The starting design is a 73-residue, three-helix minibinder against a DUF3775 domain-containing protein from Rhodobacterales.

Starting binder: QEEDKAYRKLLRFFLKLLRKRKEKDGSPEEVLEKLQSLFNQYGDKLSPEQLERFQRYFKIFAEDYEEKKKESQ

Target: MLAISSDKIAEVIILARELDRAENELDGFVNQLTGEEQIALVAVFWIGRGSFDASELAEAQQTAAREATTPTASYLKGSPHLADHLESGMEALGLNPTDAEEDLL

Co-folded model of the target and the binder:
Amino acid sequence: MLAISSDKIAEVIILARELDRAENELDGFVNQLTGEEQIALVAVFWIGRGSFDASELAEAQQTAAREATTPTASYLKGSPHLADHLESGMEALGLNPTDAEEDLL
Amino acid sequence: QEEDKAYRKLLRFFLKLLRKRKEKDGSPEEVLEKLQSLFNQYGDKLSPEQLERFQRYFKIFAEDYEEKKKESQ
């Protein structure tokens, strides 16, 4: 069970793609998330990075919770390819807003 | 509900436009125009909080465009 909504993940992706000028906004958005949401966000990132498979979501979240020694916003801002990995993680978990094309229109 | 669906559509489209801009030929001006058009179409369906967040994201994007425009001059 993933504690963070796909809408919130998408907002983080938007901020991360503009990180040069959205750093403060990313900090604020992530810091306002609950601890469980922050853990989930890190797990999505790790799945997108290939560190965990999508079927290992529970393990990724448990690891993120156990190894939380750096503020989540700081960790994510320092991570290479943050936006790409978050987007890939969403896709792997079936949360992909771009593939939910029941259009949608 | 309806507000959430509209907001989700805006976020998805915003993500698609940002990806296009990053990959190739997308004109930043065209991206801004499309975002404004989507905002005009769906903006009144958003809650006040969703509206404020989207406007803030749009401002960040627009400021980035203005900075990059200066650097290319």

Binder helices 1 and 3 lie against the target helix carrying Glu11 and Ile14. The binder's Phe14, Leu15, Leu18 and Tyr57 surround that isoleucine, while its arginines pair with target Asp7, Glu11, Glu18, Glu25 and Glu87. All structures and outcomes here are computed, and none is confirmed by experiment. Each step mutates the incumbent, the best binder so far.

## Step 1: Two glutamines

Does Leu15Gln+Arg21Gln leave the target bound more firmly, as modelled, than the starting design does?

Prediction: No, about as firmly. Gln15 keeps target Ile13 but trades Ala10 and Ile14 for Glu87, and Gln21 gives up the salt bridge to target Glu18. A new hydrogen bond from binder Arg12 to target Asn96 may partly compensate. The starting design stays.

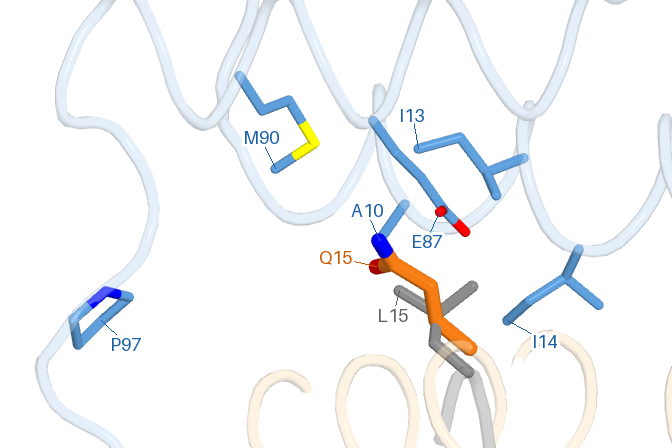
Leu15Gln, with the old side chain gray, the new one orange and target residues, including Ile13, Ile14 and Glu87, blue. Here and below, any dashes link polar atoms that lie close in one sampled model; only those that persist from model to model count as bonds in the text.

## Step 2: Helix 3 and a loop

How does Ser27Gln+Arg56Leu+Ile60Phe affect recognition of the target?

Prediction: Recognition improves, and all three carry forward. Leu56 rests against target Glu25 without the former salt bridge. Phe60 keeps target Glu18, Arg21 and Ala22 and also reaches Glu25, while Gln27 stays outside the interface. The broader ring may cover these side chains' carbon atoms better, though its contribution is not isolated.

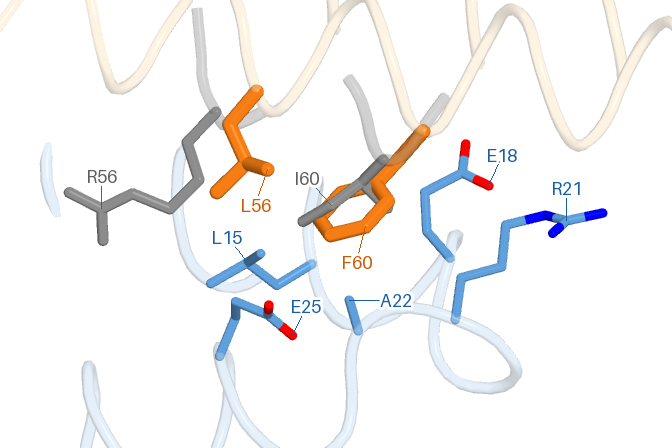
Ile60Phe and Arg56Leu beside target Glu18, Arg21, Ala22 and Glu25.

## Step 3: Three aromatic positions

True or false: Tyr7Lys+Tyr57Thr+Phe60Trp is expected to outperform the incumbent.

Prediction: False, it falls far short, with no reliable placement on the target. Both tyrosines normally lie against target Glu11, and Tyr57 also covers target Ile14 and Leu15. Removing their rings may hollow out the interface, and tryptophan may crowd Phe60's site.

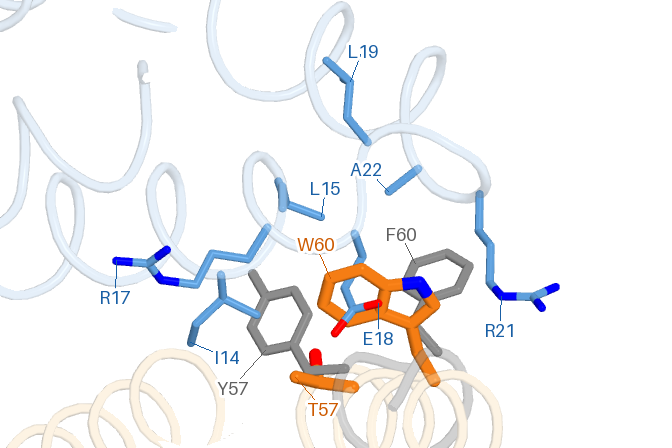
Phe60Trp and Tyr57Thr, laid onto the incumbent's pose, near target Ile14, Leu15 and Glu18.

## Step 4: The middle of helix 1

If the binder carries Leu11Asn+Phe14Met, does its modelled binding get stronger?

Prediction: No, it weakens greatly, and the bound arrangement becomes uncertain. In the incumbent, Leu11 meets target Asp7 and Glu11, and Phe14 meets target Ile14. A polar amide and a flexible chain probably replace this nonpolar surface poorly.

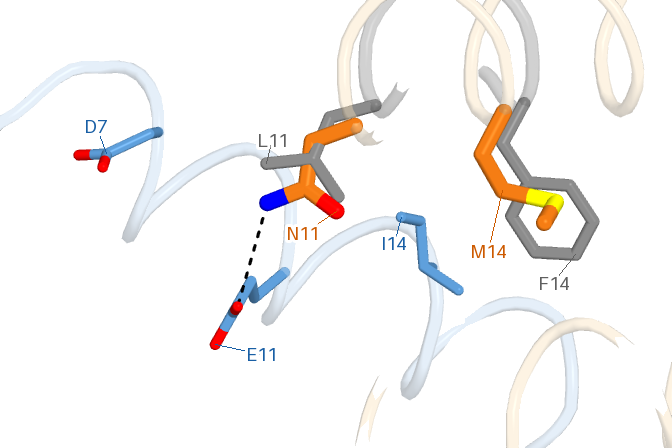
Leu11Asn and Phe14Met with target Asp7, Glu11 and Ile14.

## Step 5: Ring size and charge

Is Tyr57Trp+Glu63Lys expected to hold the target more firmly than the incumbent does?

Prediction: No, far less firmly, and no dependable complex emerges. Tryptophan may be too bulky for Tyr57's place over target Glu11, Ile14 and Leu15. Lys63 also replaces an acidic partner of target Arg21 with a like charge. Either could be responsible.

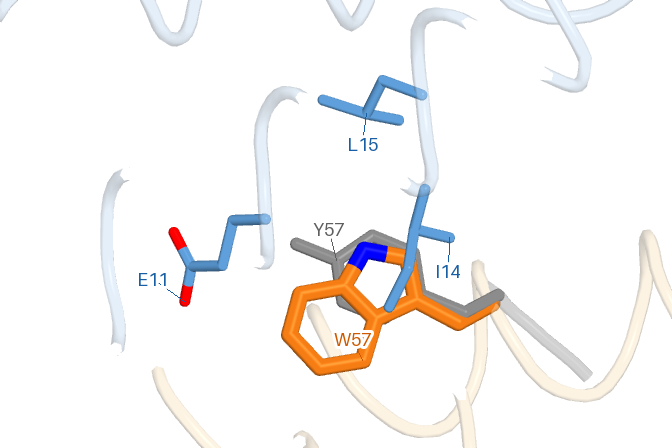
Tyr57Trp with target Glu11, Ile14 and Leu15.

## Step 6: A leucine and two glutamates

What does Leu11Phe+Glu63Lys+Glu67Leu do to recognition?

Prediction: Recognition suffers badly, leaving the binder's position unresolved. Both replaced glutamates form salt bridges with target Arg21, which neither lysine nor leucine can do. Phenylalanine may also overfill Leu11's space beside target Asp7 and Glu11.

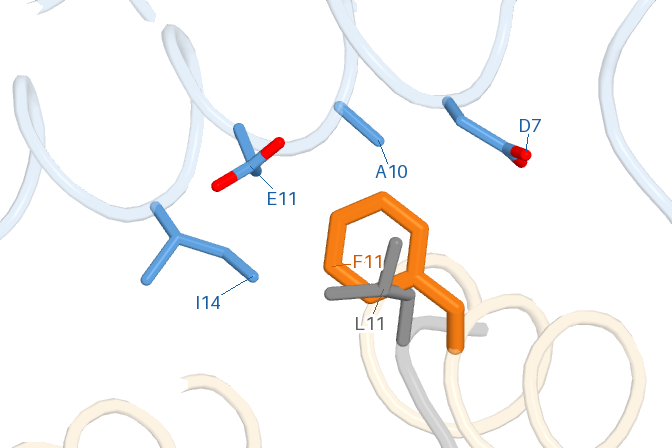
Leu11Phe among target Asp7, Ala10, Glu11 and Ile14.

## Step 7: Two tyrosines

True or false: Tyr7Phe+Tyr42Asn beats the incumbent in computed binding.

Prediction: True, and both carry forward. Phe7 loses the hydrogen bond to target Glu11 but still lies against it, suggesting that the ring matters more than the hydroxyl. Binder position 42 makes no lasting target contact before or after, so the contacts do not explain the gain.

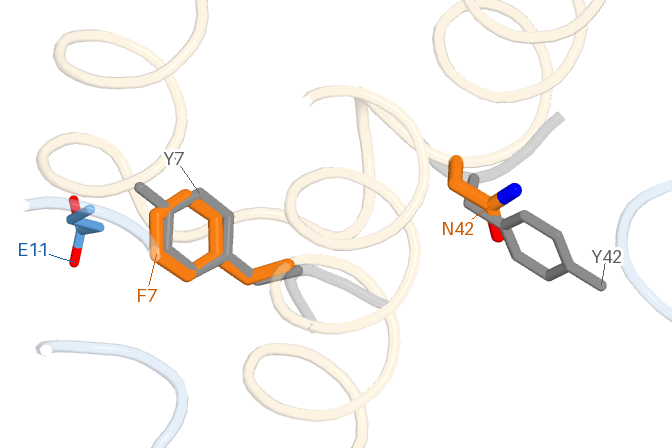
Tyr7Phe and Tyr42Asn, shown with target Glu11.

## Step 8: Three basic residues

Would Arg8Phe+Lys9Ala+Lys59Ser strengthen predicted binding?

Prediction: No, it would weaken instead. Phe8 trades a salt bridge with target Asp7 for packing across Ser6, Asp7, Ala10, Met90 and Pro97. Ala9 reaches target Leu104, and position 59 remains free. However, the binder shifts and its Lys22 loses a salt bridge to target Asp84, which may outweigh the added packing.

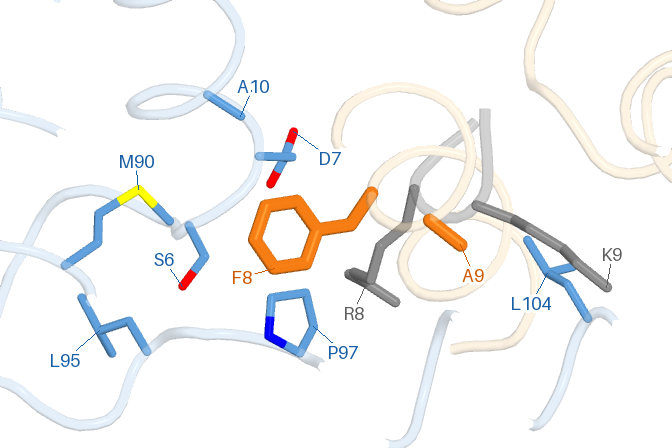
Arg8Phe and Lys9Ala near target Asp7, Met90, Pro97 and Leu104.

## Step 9: Aromatic substitutions

How does recognition respond to Arg12Phe+Phe14Tyr+Leu56Tyr?

Prediction: It suffers. Phe12 extends beyond target Pro97 to Ser6, Ala10, Met90 and Asn96, and both tyrosines keep their predecessors' partners. Yet binder Phe60 loses target Glu25, and binder Glu63 stops packing against target Arg21. Added bulk may unsettle helix 3.

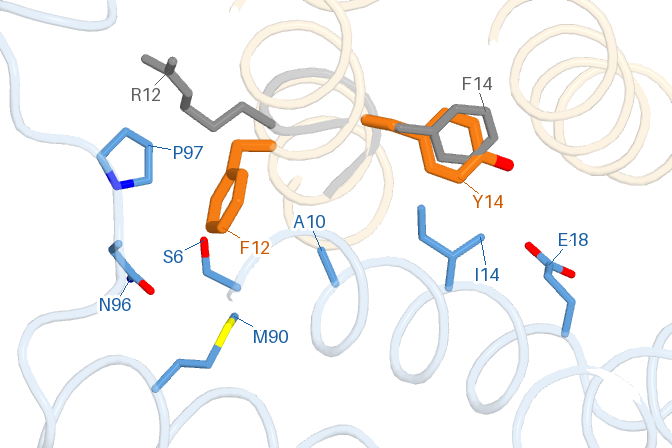
Arg12Phe and Phe14Tyr near target Ala10, Ile14, Met90 and Pro97.

## Step 10: Along helix 1

True or false: Arg8Phe+Phe14Val+Lys22Ala is expected to surpass the incumbent.

Prediction: False, it underperforms. Phe8 again covers the patch around target Met90, but Val14 offers target Ile14 a smaller surface, and Ala22 cannot pair with target Asp84. Helix 3 also sheds contacts with target Arg21 and Glu25. Together these losses plausibly exceed any gain.

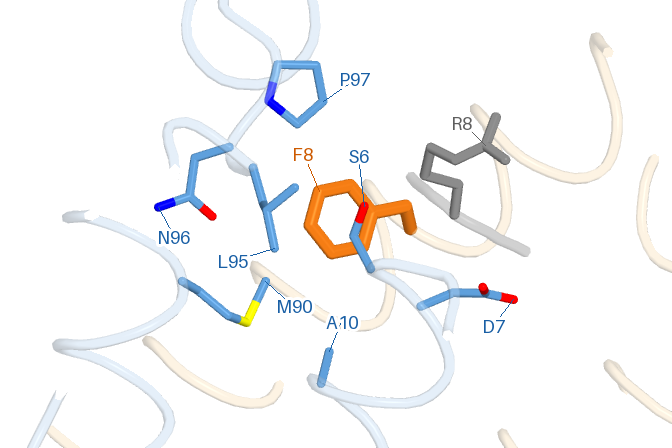
Arg8Phe beside target Ser6, Asp7, Met90 and Pro97.

## Step 11: Two isoleucines and a ring

With Ala6Ile+Arg8Phe+Leu15Ile, does modelled binding get stronger?

Prediction: Yes, and all three carry forward. Phe8 occupies the same patch, Ile15 keeps target Ala10, Ile13 and Ile14 while adding Glu87, and Ile6 stays off the target. Since Phe8 also appears in two losing variants, the accompanying mutations seem to decide the balance.

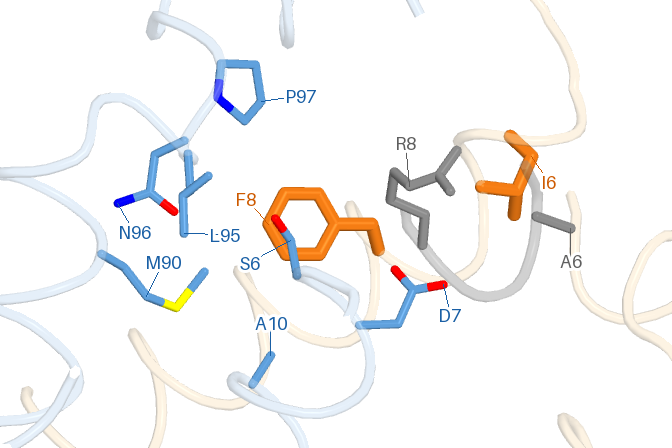
Arg8Phe and Ala6Ile, shown with target Asp7, Ala10, Met90 and Pro97.

## Step 12: Positions 12, 18 and 19

Is Arg12Met+Leu18Phe+Arg19Lys predicted to grip more firmly than the incumbent?

Prediction: No, less firmly. Met12 keeps target Pro97 but loses Asn96 and a salt bridge to Glu102. Phe18 loses leucine's contact with target Arg17. Lys19 still pairs with target Glu87, but sits close to that same arginine, where like charges may repel.

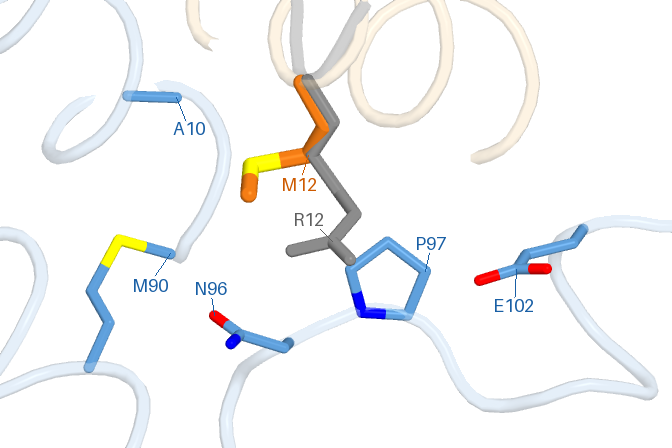
Arg12Met near target Asn96, Pro97 and Glu102.

## Step 13: Polar substitutions

What is the effect of Lys22His+Arg53Ser+Phe60Tyr on recognition?

Prediction: Recognition suffers severely. His22 loses the salt bridge to target Asp84, Ser53 reduces the one with target Glu11 to a hydrogen bond, and Tyr60 no longer meets target Glu25. Removing two positive partners from an acidic surface probably contributes.

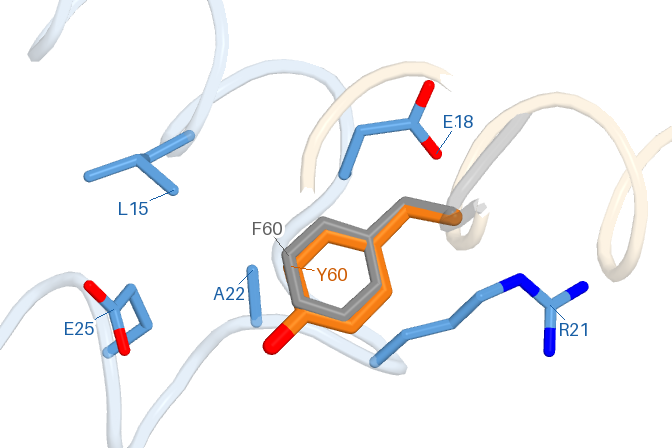
Phe60Tyr beside target Glu18, Arg21, Ala22 and Glu25.

## Step 14: Positions 18 and 19

True or false: Leu18Phe+Arg19Lys alone outperforms the incumbent in modelled binding.

Prediction: False, it does far worse. Phe18 again loses target Arg17 while Lys19 brings its charge close, and their effects cannot be separated. Step 12 differs only by Arg12Met and falls less, suggesting that methionine helps in that setting.

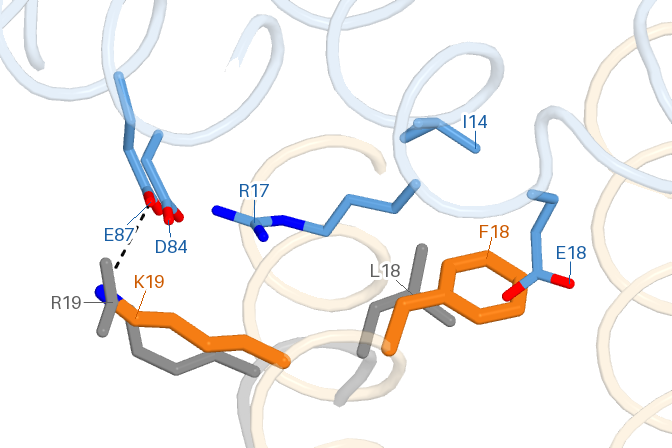
Leu18Phe and Arg19Lys near target Ile14, Arg17 and Glu87.

## Step 15: Two phenylalanines

If the binder carries Phe7Met+Phe61Trp, is binding expected to strengthen?

Prediction: No, it weakens. Met7 keeps target Glu11 but loses Asp7, and neighbouring binder Phe8 loses target Pro97. Position 61 only grazes target Glu18 with either ring. A flat, rigid side chain at position 7 may seat helix 1 better.

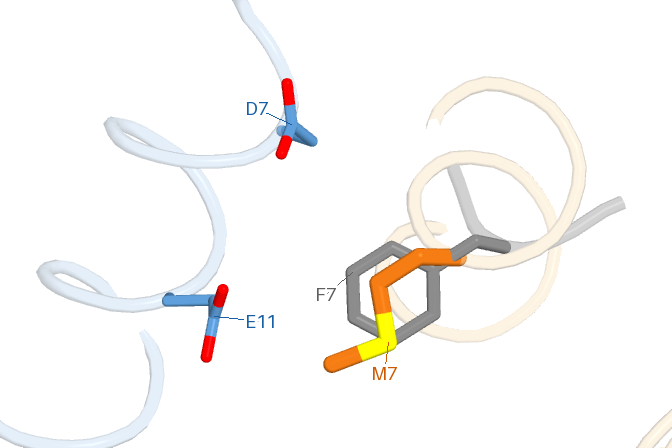
Phe7Met with target Asp7 and Glu11.

## Step 16: Helices 1 and 2

Does Arg12Met+Leu38Ala give a firmer computed hold than the incumbent?

Prediction: Yes, firmer, and both carry forward. Met12 retains only target Pro97, but Ala38 meets target Leu104 and Leu105, where leucine makes no lasting contact. Binder Lys9 gains target Ala100, Leu104 and a salt bridge to Asp103. The smaller alanine may make room for the target's C-terminal end, though the credit cannot be divided.

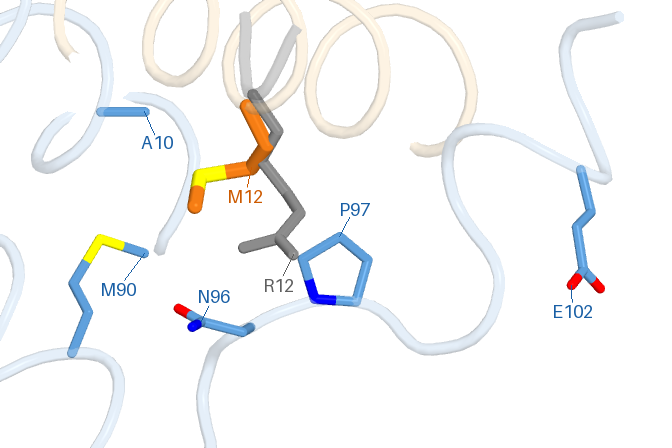
Arg12Met beside target Met90, Asn96, Pro97 and Glu102.

## Step 17: Three charged positions

How does Arg19Lys+Arg21Ile+Glu33Lys change recognition?

Prediction: Recognition declines. Lys19 forms a salt bridge with target Glu87, which arginine only brushes, but Ile21 loses the bridge to target Glu18, and Lys33 finds no partner. Binder Lys22 also parts from target Asp84. Step 1 tolerates losing the Glu18 bridge, so that alone is a doubtful explanation.

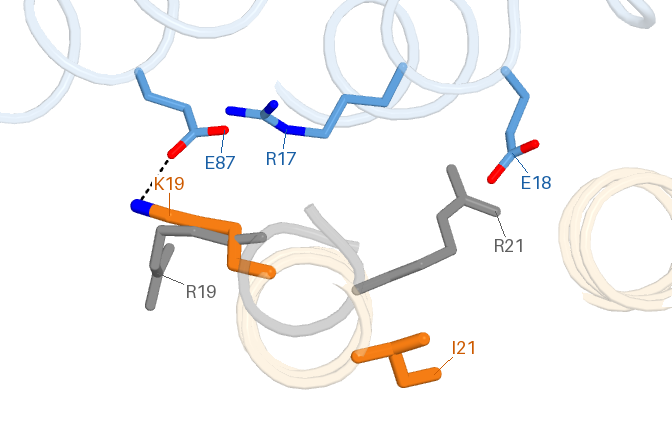
Arg19Lys and Arg21Ile near target Arg17, Glu18 and Glu87.

## Step 18: Near the target's C-terminus

True or false: Lys9Ala+Gln41Lys is predicted to outdo the incumbent.

Prediction: False, they roughly tie, and the incumbent stays. Ala9 keeps target Leu104 but gives up Pro97, Ala100 and the Asp103 salt bridge. Lys41 turns a glancing contact into packing and a backbone hydrogen bond with target Leu105. Loss and gain may cancel.

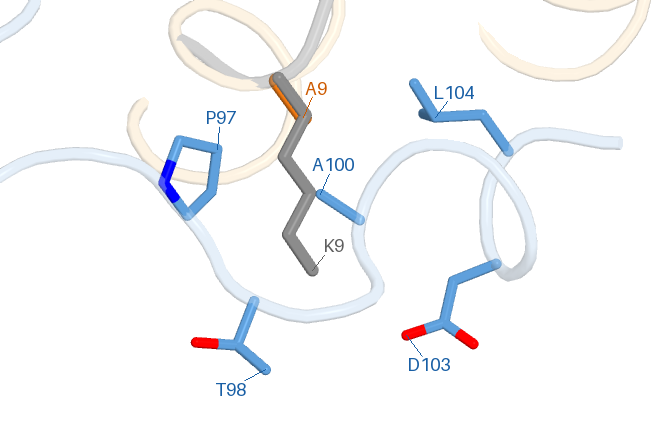
Lys9Ala with target Pro97, Ala100, Asp103 and Leu104.

## Step 19: Positions 57 and 63

Would Tyr57Phe+Glu63Asp make modelled binding stronger?

Prediction: No, it stays about the same, and neither is kept. Phe57 loses the hydrogen bond to target Glu11 but preserves the ring's packing, so the hydroxyl looks dispensable. Asp63 stays against target Arg21, with a backbone hydrogen bond replacing the salt bridge.

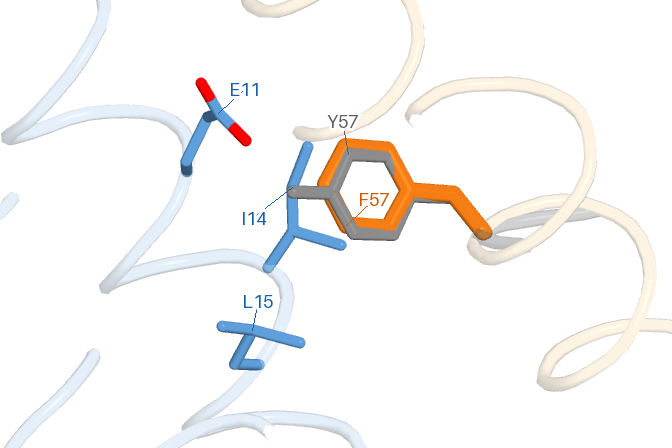
Tyr57Phe with target Glu11, Ile14 and Leu15.

## What does this target want from a binder?

The best design, from step 16, is predicted to bind far better than the start. It carries Ala6Ile+Tyr7Phe+Arg8Phe+Arg12Met+Leu15Ile+Ser27Gln+Leu38Ala+Tyr42Asn+Arg56Leu+Ile60Phe.

Final binder: QEEDKIFFKLLMFFIKLLRKRKEKDGQPEEVLEKLQSAFNQNGDKLSPEQLERFQLYFKFFAEDYEEKKKESQ

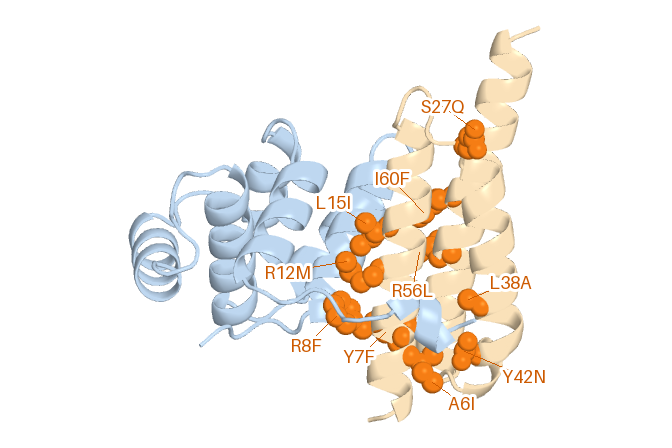
The final complex, with the target pale blue, the binder pale orange and side chains that differ from the start as orange spheres.

The predictions favor a nonpolar centre despite the target's acidity. Binder Leu11, Phe14, Ile15, Leu18 and a tyrosine or phenylalanine at 57 enclose target Ile14. Rings extend this surface: Phe7 against target Asp7 and Glu11, Phe8 against target Met90 and Pro97, and Phe60 between target Glu18 and Glu25. Met12 also meets target Pro97, while the compact Ala38 and Asn42 accommodate target Leu104.

Around that centre, the predictions favor complementary charges: binder Lys9, Lys16, Lys22 and Arg53 pair with target Asp103, Glu101, Asp84 and Glu11 respectively, and binder acids at 63, 64 and 67 face target Arg21.

Because mutations come in groups, the warnings are tentative. The predictions disfavor removing rings at binder positions 7, 14 or 57, tryptophan at 57 or 60, asparagine or phenylalanine at 11, Phe18 combined with Lys19, losing the positive charges at 22 and 53, and lysine at 63.